Nanobody substitutions against flavin-dependent thymidylate synthase

The nanobody covers a mostly helical patch of flavin-dependent thymidylate synthase, bordered by loops. Proline, alanine and glycine make up part of this surface, alongside acidic and polar side chains. All structures and binding outcomes here are computed predictions, and none has been measured experimentally.

Target sequence: MRKIDVLDHGFVRLVDSMGNDLSIVRSARVSYAAEWRAGEDQGSDTRLINYLWKNKHSTPFEAVTLTFEVKAPIFVLRQWHRHRTWSYNEVSARYTSLPEEYYVPTPDTIGTQSTSNKQMRDMGHSNPAASAAIDHMCGEAFSCYRRLIDDGVPRELARIVLPLATYSHMFATVNLLNLMKFMTLRCHEHAQPEIRVYAEAMRELARSVAPIAIGAWETTAKTP

Starting nanobody: EVQLVESGGGLVQPGGSLRLSCAASGSDFSSYSLAWYRQAPGKGRELVAGINAYGFIRYADSVKGRFTISRDNAKNTLYLQMNSLRPEDTAVYYCAFVRLDKETGKWEAYWGQGTLVTVSS

Structure prediction before any mutation:
Amino acid sequence: MRKIDVLDHGFVRLVDSMGNDLSIVRSARVSYAAEWRAGEDQGSDTRLINYLWKNKHSTPFEAVTLTFEVKAPIFVLRQWHRHRTWSYNEVSARYTSLPEEYYVPTPDTIGTQSTSNKQMRDMGHSNPAASAAIDHMCGEAFSCYRRLIDDGVPRELARIVLPLATYSHMFATVNLLNLMKFMTLRCHEHAQPEIRVYAEAMRELARSVAPIAIGAWETTAKTP
Amino acid sequence: EVQLVESGGGLVQPGGSLRLSCAASGSDFSSYSLAWYRQAPGKGRELVAGINAYGFIRYADSVKGRFTISRDNAKNTLYLQMNSLRPEDTAVYYCAFVRLDKETGKWEAYWGQGTLVTVSS
Repeated sequence: MRKIDVLDHGFVRLVDSMGNDLSIVRSARVSYAAEWRAGEDQGSDTRLINYLWKNKHSTPFEAVTLTFEVKAPIFVLRQWHRHRTWSYNEVSARYTSLPEEYYVPTPDTIGTQSTSNKQMRDMGHSNPAASAAIDHMCGEAFSCYRRLIDDGVPRELARIVLPLATYSHMFATVNLLNLMKFMTLRCHEHAQPEIRVYAEAMRELARSVAPIAIGAWETTAKTP
Repeated sequence: EVQLVESGGGLVQPGGSLRLSCAASGSDFSSYSLAWYRQAPGKGRELVAGINAYGFIRYADSVKGRFTISRDNAKNTLYLQMNSLRPEDTAVYYCAFVRLDKETGKWEAYWGQGTLVTVSS
């Protein structure tokens, strides 16, 4: 299965990939283990991949490339685009009208502003009024958008009333090294939950392509 | 002042169906953003389904495909059709609406009294 649903209307889909764990081993053999033959001994391949990642010999991980389709709120995509080592093609600009879907956090996911410097939310507090207010105001914005279109306002101007919670699409291509760097930042407990769930979905999709490399990442993520 | 009265709760076997109703008093029902919440014993109140004033609908993941929210503005009534009921759906179900209180400037939620749904074999 190459698609994982995320949030209320989003998803991540693995569209294509090139390479796997053996690609990493082959890429490394000249520099680190000339006598190793990729695929001859899975235990040796596993030890090499773990050694490379643990010791920050990261170039061989560039031998694997993945392409994803991502449906996410605009405010999430904006955070994603700060990762400049990815290639993006955002498809929402090609539509004459946007899908009328937007993200509404559930009462339990809103919490309160954390008092720490970690930029976290304290998630032990349900907030049904805030959840409903976001839903209401997003609905009003889309109603306004429809009326502007119906009144003949050009779509390029009408769309400015749409909220950052509006869903959009992108295709994103990344090598495995840069995906693992993204996962280190965005799977972290300090990451905003709305992008963290996307990073976690990508972790699982990438496991199907390079399970040993993802396992190596997971080992270092658990150990300081 | 708006009053919300829920009805239609009861005892049902797993796999069964119930239809909850919420009668609202007030002069402008069609402008309300309405929702169903539920609270199981010892747990917090959780959103089940919502339908806002602009017709956008949302469901909790646990009920998607089984529950349907709707509103009838002519009758000032909110409905929740619950199909394929499970023991974990057992809870008191509340009708709610949210509005901006112009005097305080805050978005506030208002609740009905609740109707009990019990799903047991």

Residues are numbered sequentially along each chain, without an antibody numbering scheme. Each variant is compared with the baseline, the best design so far, which begins as the starting nanobody.

1. S33E is predicted to bind far worse. In the baseline, the binder's Ser33 in CDR1 forms a hydrogen bond with target His136. The variant cannot be placed reliably on the target, so its contacts are unknown. Glutamate may be too long for the site, and it could bring a negative charge close to target Asp135.

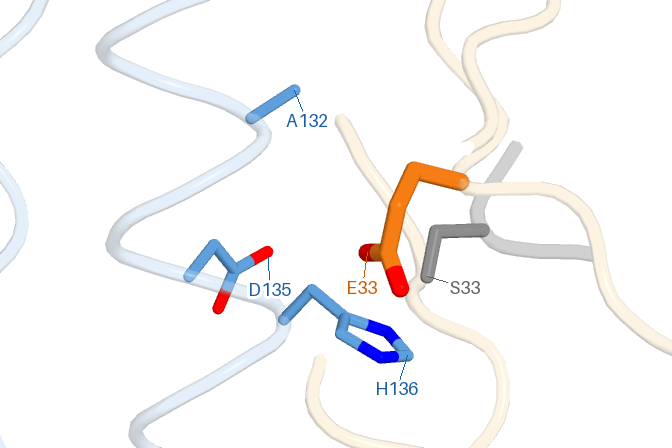
S33E is shown with the old side chain in gray, the new one in orange, and target Ala132, Asp135 and His136 in blue. The close-ups each come from a single predicted structure, whose polar contacts are dashed; a bond that most other predictions lack is treated as absent in the text.

2. R58L is far inferior by the score. The binder's Arg58, in CDR2, forms a salt bridge with target Asp135, hydrogen-bonds to target Ser131 and lies against target Val104 and Asp135. Leucine can supply neither polar interaction, which plausibly explains why no dependable binding arrangement emerges.

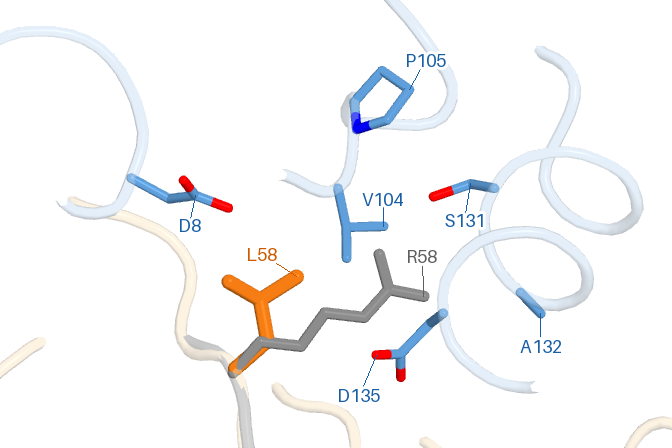
R58L is laid onto the baseline's pose, beside target Val104, Ser131 and Asp135.

3. With N52K, predicted binding is much weaker. Asn52 in the binder's CDR2 hydrogen-bonds to target Tyr102 and to both the side chain and backbone of target Asp135. The lysine variant's placement is uncertain. Although its charge complements aspartate, a long, flexible amine probably cannot reproduce the bonding geometry of a compact amide.

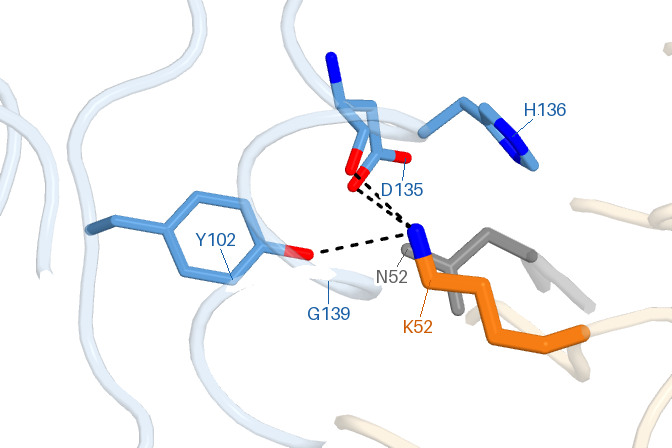
N52K appears with target Tyr102, Asp135, His136 and Gly139.

4. F56L is predicted to bind much worse. The ring of Phe56, in the binder's CDR2, rests against target Glu100, Tyr102, Gly139 and Phe142. With leucine, the complex has no trustworthy geometry, suggesting that hydrophobic character alone is insufficient here.

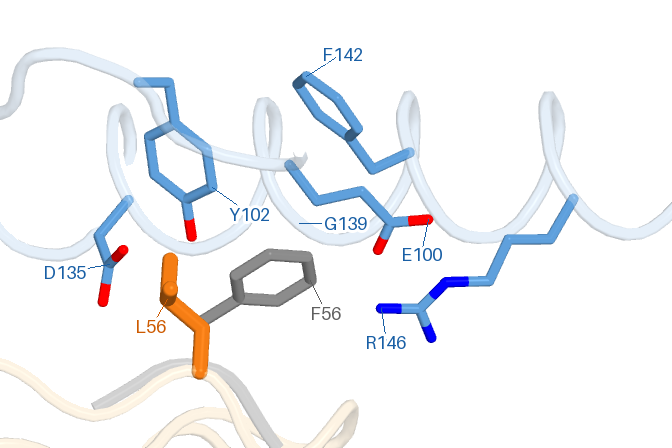
F56L is superimposed on the baseline's pose, near target Glu100, Tyr102, Gly139 and Phe142.

5. F56M is also far inferior by the score. Methionine is flexible and might be expected to adapt to the surface around target Tyr102 and Phe142, yet the binder finds no convincing position. The flat, rigid shape of the original ring may be what is missing.

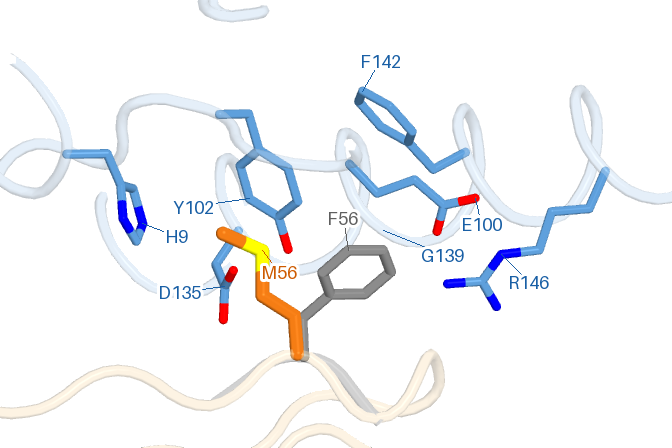
F56M is overlaid on the baseline's pose, with target Glu100, Tyr102 and Phe142 among the residues drawn.

6. F56Q makes predicted binding far weaker. Glutamine offers hydrogen-bonding groups where the binder's phenylalanine met target Glu100 and Tyr102, but the modelled complex is too uncertain to assign new contacts. As with leucine and methionine, loss of the aromatic ring is a likely cause.

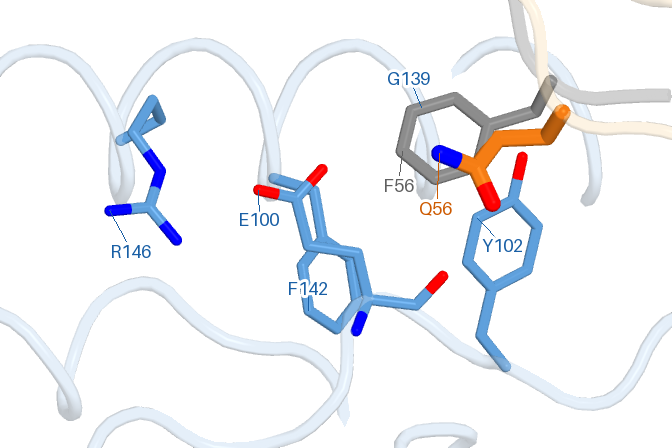
F56Q is drawn among target Glu100, Tyr102, Gly139 and Phe142.

7. N52D is predicted to bind far worse. Aspartate keeps roughly the shape of the binder's Asn52, but loses its side-chain hydrogen-bond donor and would set a negative charge beside target Asp135. Either effect could explain why the variant lacks a well-defined placement.

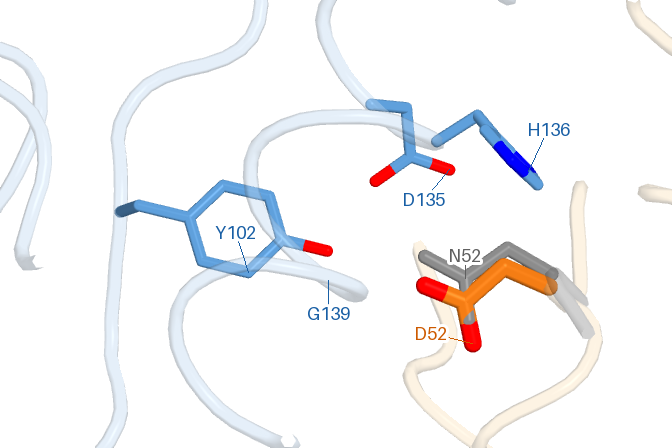
N52D is laid onto the baseline's pose, next to target Tyr102 and Asp135.

8. V98F is predicted to bind better and becomes the baseline. Val98 in the binder's CDR3 contacts only target Ala132, whereas phenylalanine also reaches target Pro128 and Ala129. Broader coverage of these small, nonpolar helix residues probably accounts for the gain. It comes despite losses elsewhere: binder Ser33 no longer hydrogen-bonds to target His136, and binder Trp107 loses contact with target Met137.

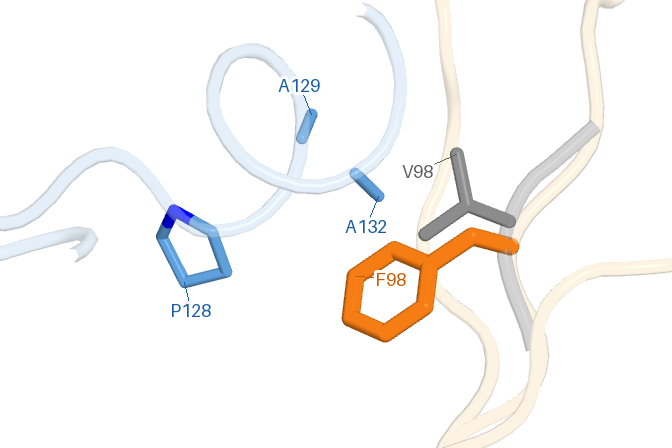
V98F is shown against target Pro128, Ala129 and Ala132.

9. R58S is far inferior to the new baseline by the score. Serine can form hydrogen bonds, but it is uncharged and probably too short to replace the binder's Arg58 against target Val104, Ser131 and Asp135. How this variant would sit on the target is unresolved.

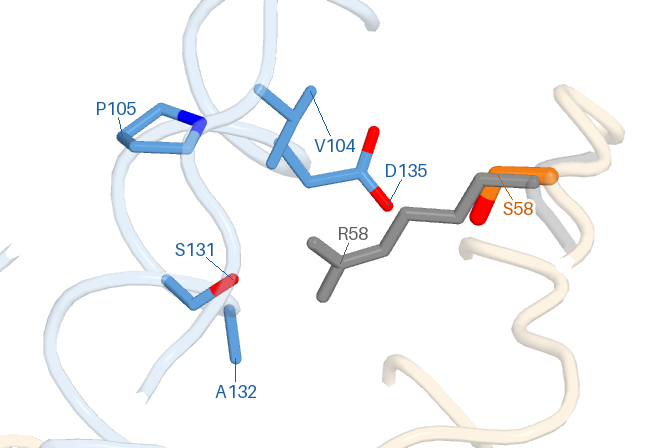
R58S appears beside target Val104, Ser131 and Asp135.

10. With R58H, predicted binding is again much weaker. The binder's histidine only grazes target Asp135, and the salt bridge is gone, along with the contacts to target Ser131 and Val104. Taken with leucine and serine, this suggests that the position needs arginine's combination of reach and positive charge.

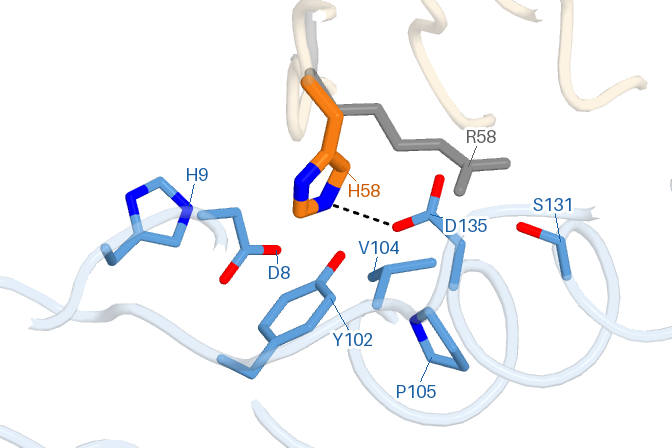
R58H is drawn with target Tyr102, Val104, Ser131 and Asp135.

11. N52Y is predicted to bind much worse. No reliable complex emerges to show what replaces the hydrogen bonds from binder Asn52 to target Tyr102 and Asp135. A bulky ring with a distant hydroxyl is probably a poor fit where a short amide sat.

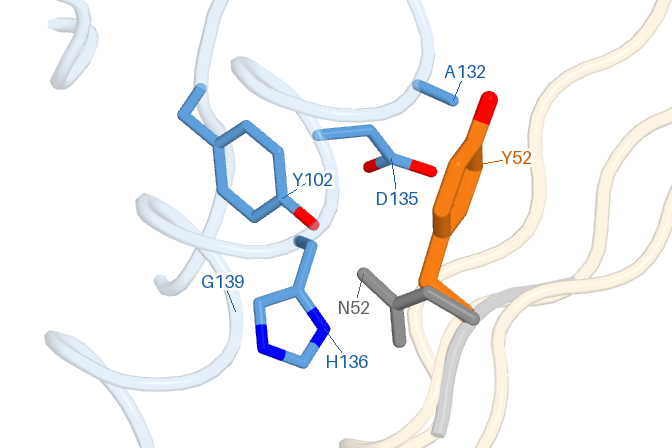
N52Y is superimposed on the baseline's pose, near target Tyr102, Asp135 and His136.

12. F56H is superior by the score and joins V98F in the baseline. The binder's His56 stays against target Tyr102 and adds hydrogen bonds to that residue and to target Asp135. Phenylalanine's contacts with target Glu100, Gly139 and Phe142 are lost, and binder Arg58 loses its close packing with target Asp135 while keeping the salt bridge. Histidine seems to suit the site because it adds polar atoms while retaining the flat ring that leucine, methionine and glutamine lack.

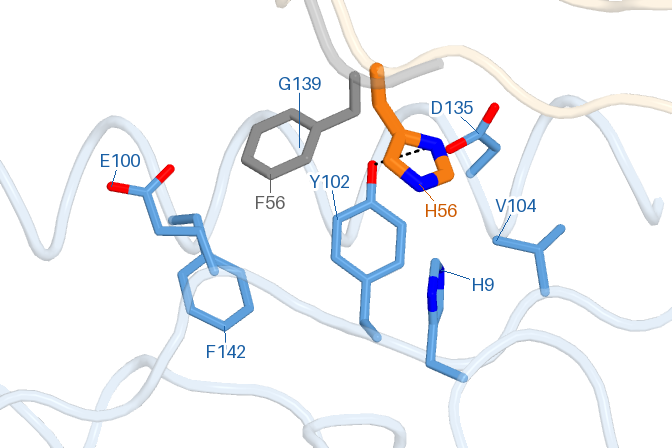
F56H is shown among target Glu100, Tyr102, Asp135 and Phe142.

13. N52H leaves predicted binding far weaker. Like the binder's Asn52, histidine can donate and accept hydrogen bonds, but this variant has no settled position on the target. Its larger ring presumably cannot meet target Tyr102 and Asp135 at the same distances and angles.

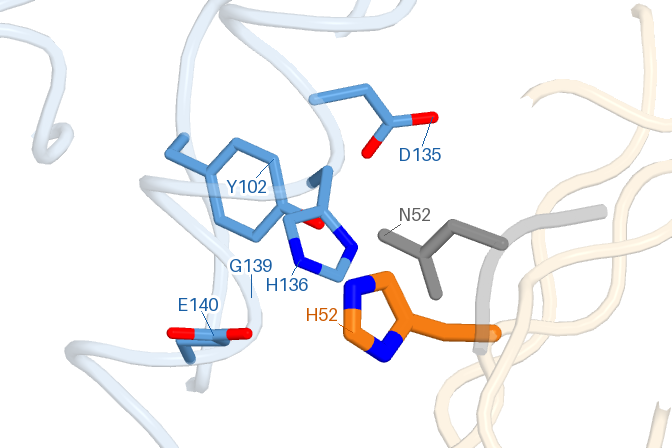
N52H appears with target Tyr102, Asp135, His136 and Gly139.

14. F98Y is predicted to bind worse, so the binder keeps Phe98. Tyrosine still lies against target Pro128 and Ala132 but loses target Ala129, and the binder's framework residue Trp111 loses contact with target Pro128. The added hydroxyl gains no hydrogen bond to the target and may disturb the fit over this nonpolar patch.

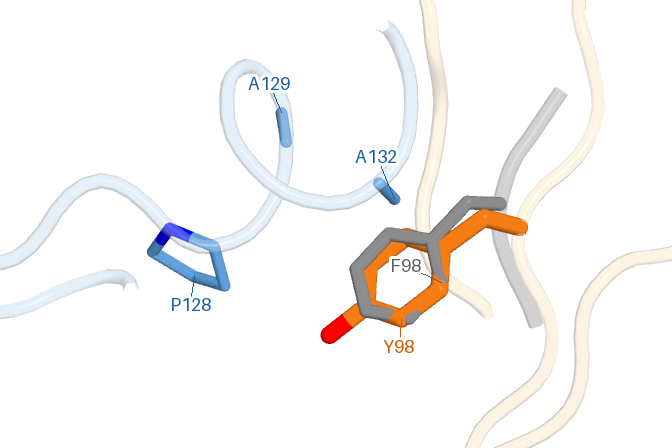
F98Y is drawn against target Pro128, Ala129 and Ala132.

15. S33R is far inferior by the score. In the baseline, binder Ser33 only brushes target Ala132 and His136. Arginine settles against target Ala132 and forms a salt bridge with target Asp135, but the nanobody shifts. Binder Arg58 gains a salt bridge to target Asp8, plus packing and a backbone hydrogen bond with target Tyr102. Meanwhile, binder Tyr37, Leu47 and Tyr54 lose contact with target Pro128, Pro107 and His136, respectively. The new interactions apparently do not repay the disrupted fit.

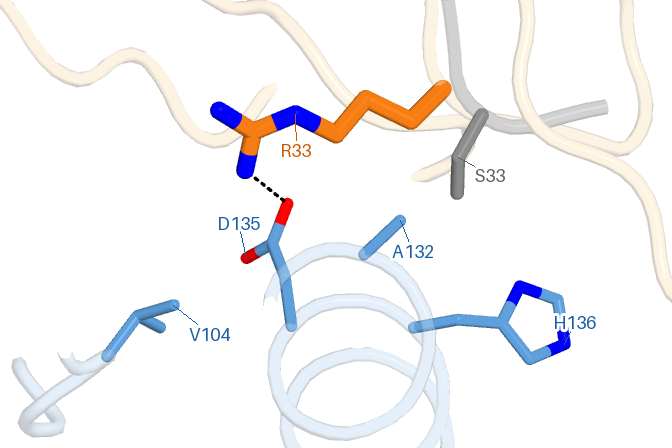
S33R is shown beside target Val104, Ala132, Asp135 and His136.

The best design overall is V98F/F56H. It is predicted to bind far better than the starting nanobody, with moderate confidence in the modelled interface.

Final sequence: EVQLVESGGGLVQPGGSLRLSCAASGSDFSSYSLAWYRQAPGKGRELVAGINAYGHIRYADSVKGRFTISRDNAKNTLYLQMNSLRPEDTAVYYCAFFRLDKETGKWEAYWGQGTLVTVSS

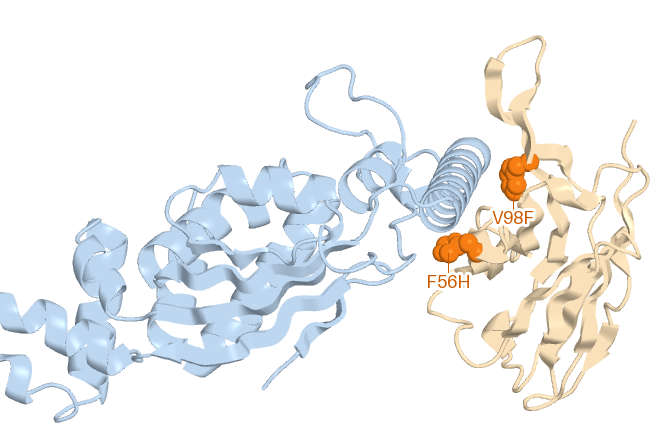
The whole final complex is shown with the target in pale blue, the binder in pale orange and the V98F/F56H side chains as orange spheres.

The predictions favor a binder whose CDR2 makes closely fitted polar contacts around target Tyr102 and Asp135. On the binder, that means asparagine's compact amide at 52, a flat ring at 56, preferably the hydrogen-bonding histidine, and a long, positive arginine at 58. Over target Pro128, Ala129 and Ala132, they favor a broad nonpolar side chain at binder position 98, with phenylalanine ahead of valine and tyrosine.

The modelled interface also draws on binder framework residues Tyr37, Leu47 and Trp111 around target Pro107 and Pro128, and on binder Tyr54 and Trp107 along the helix bearing target His136. Their side-chain preferences remain untested. The predictions argue against replacing binder Asn52 or Arg58, removing the ring at 56, or putting a long, charged side chain in place of binder Ser33, even one that adds a salt bridge.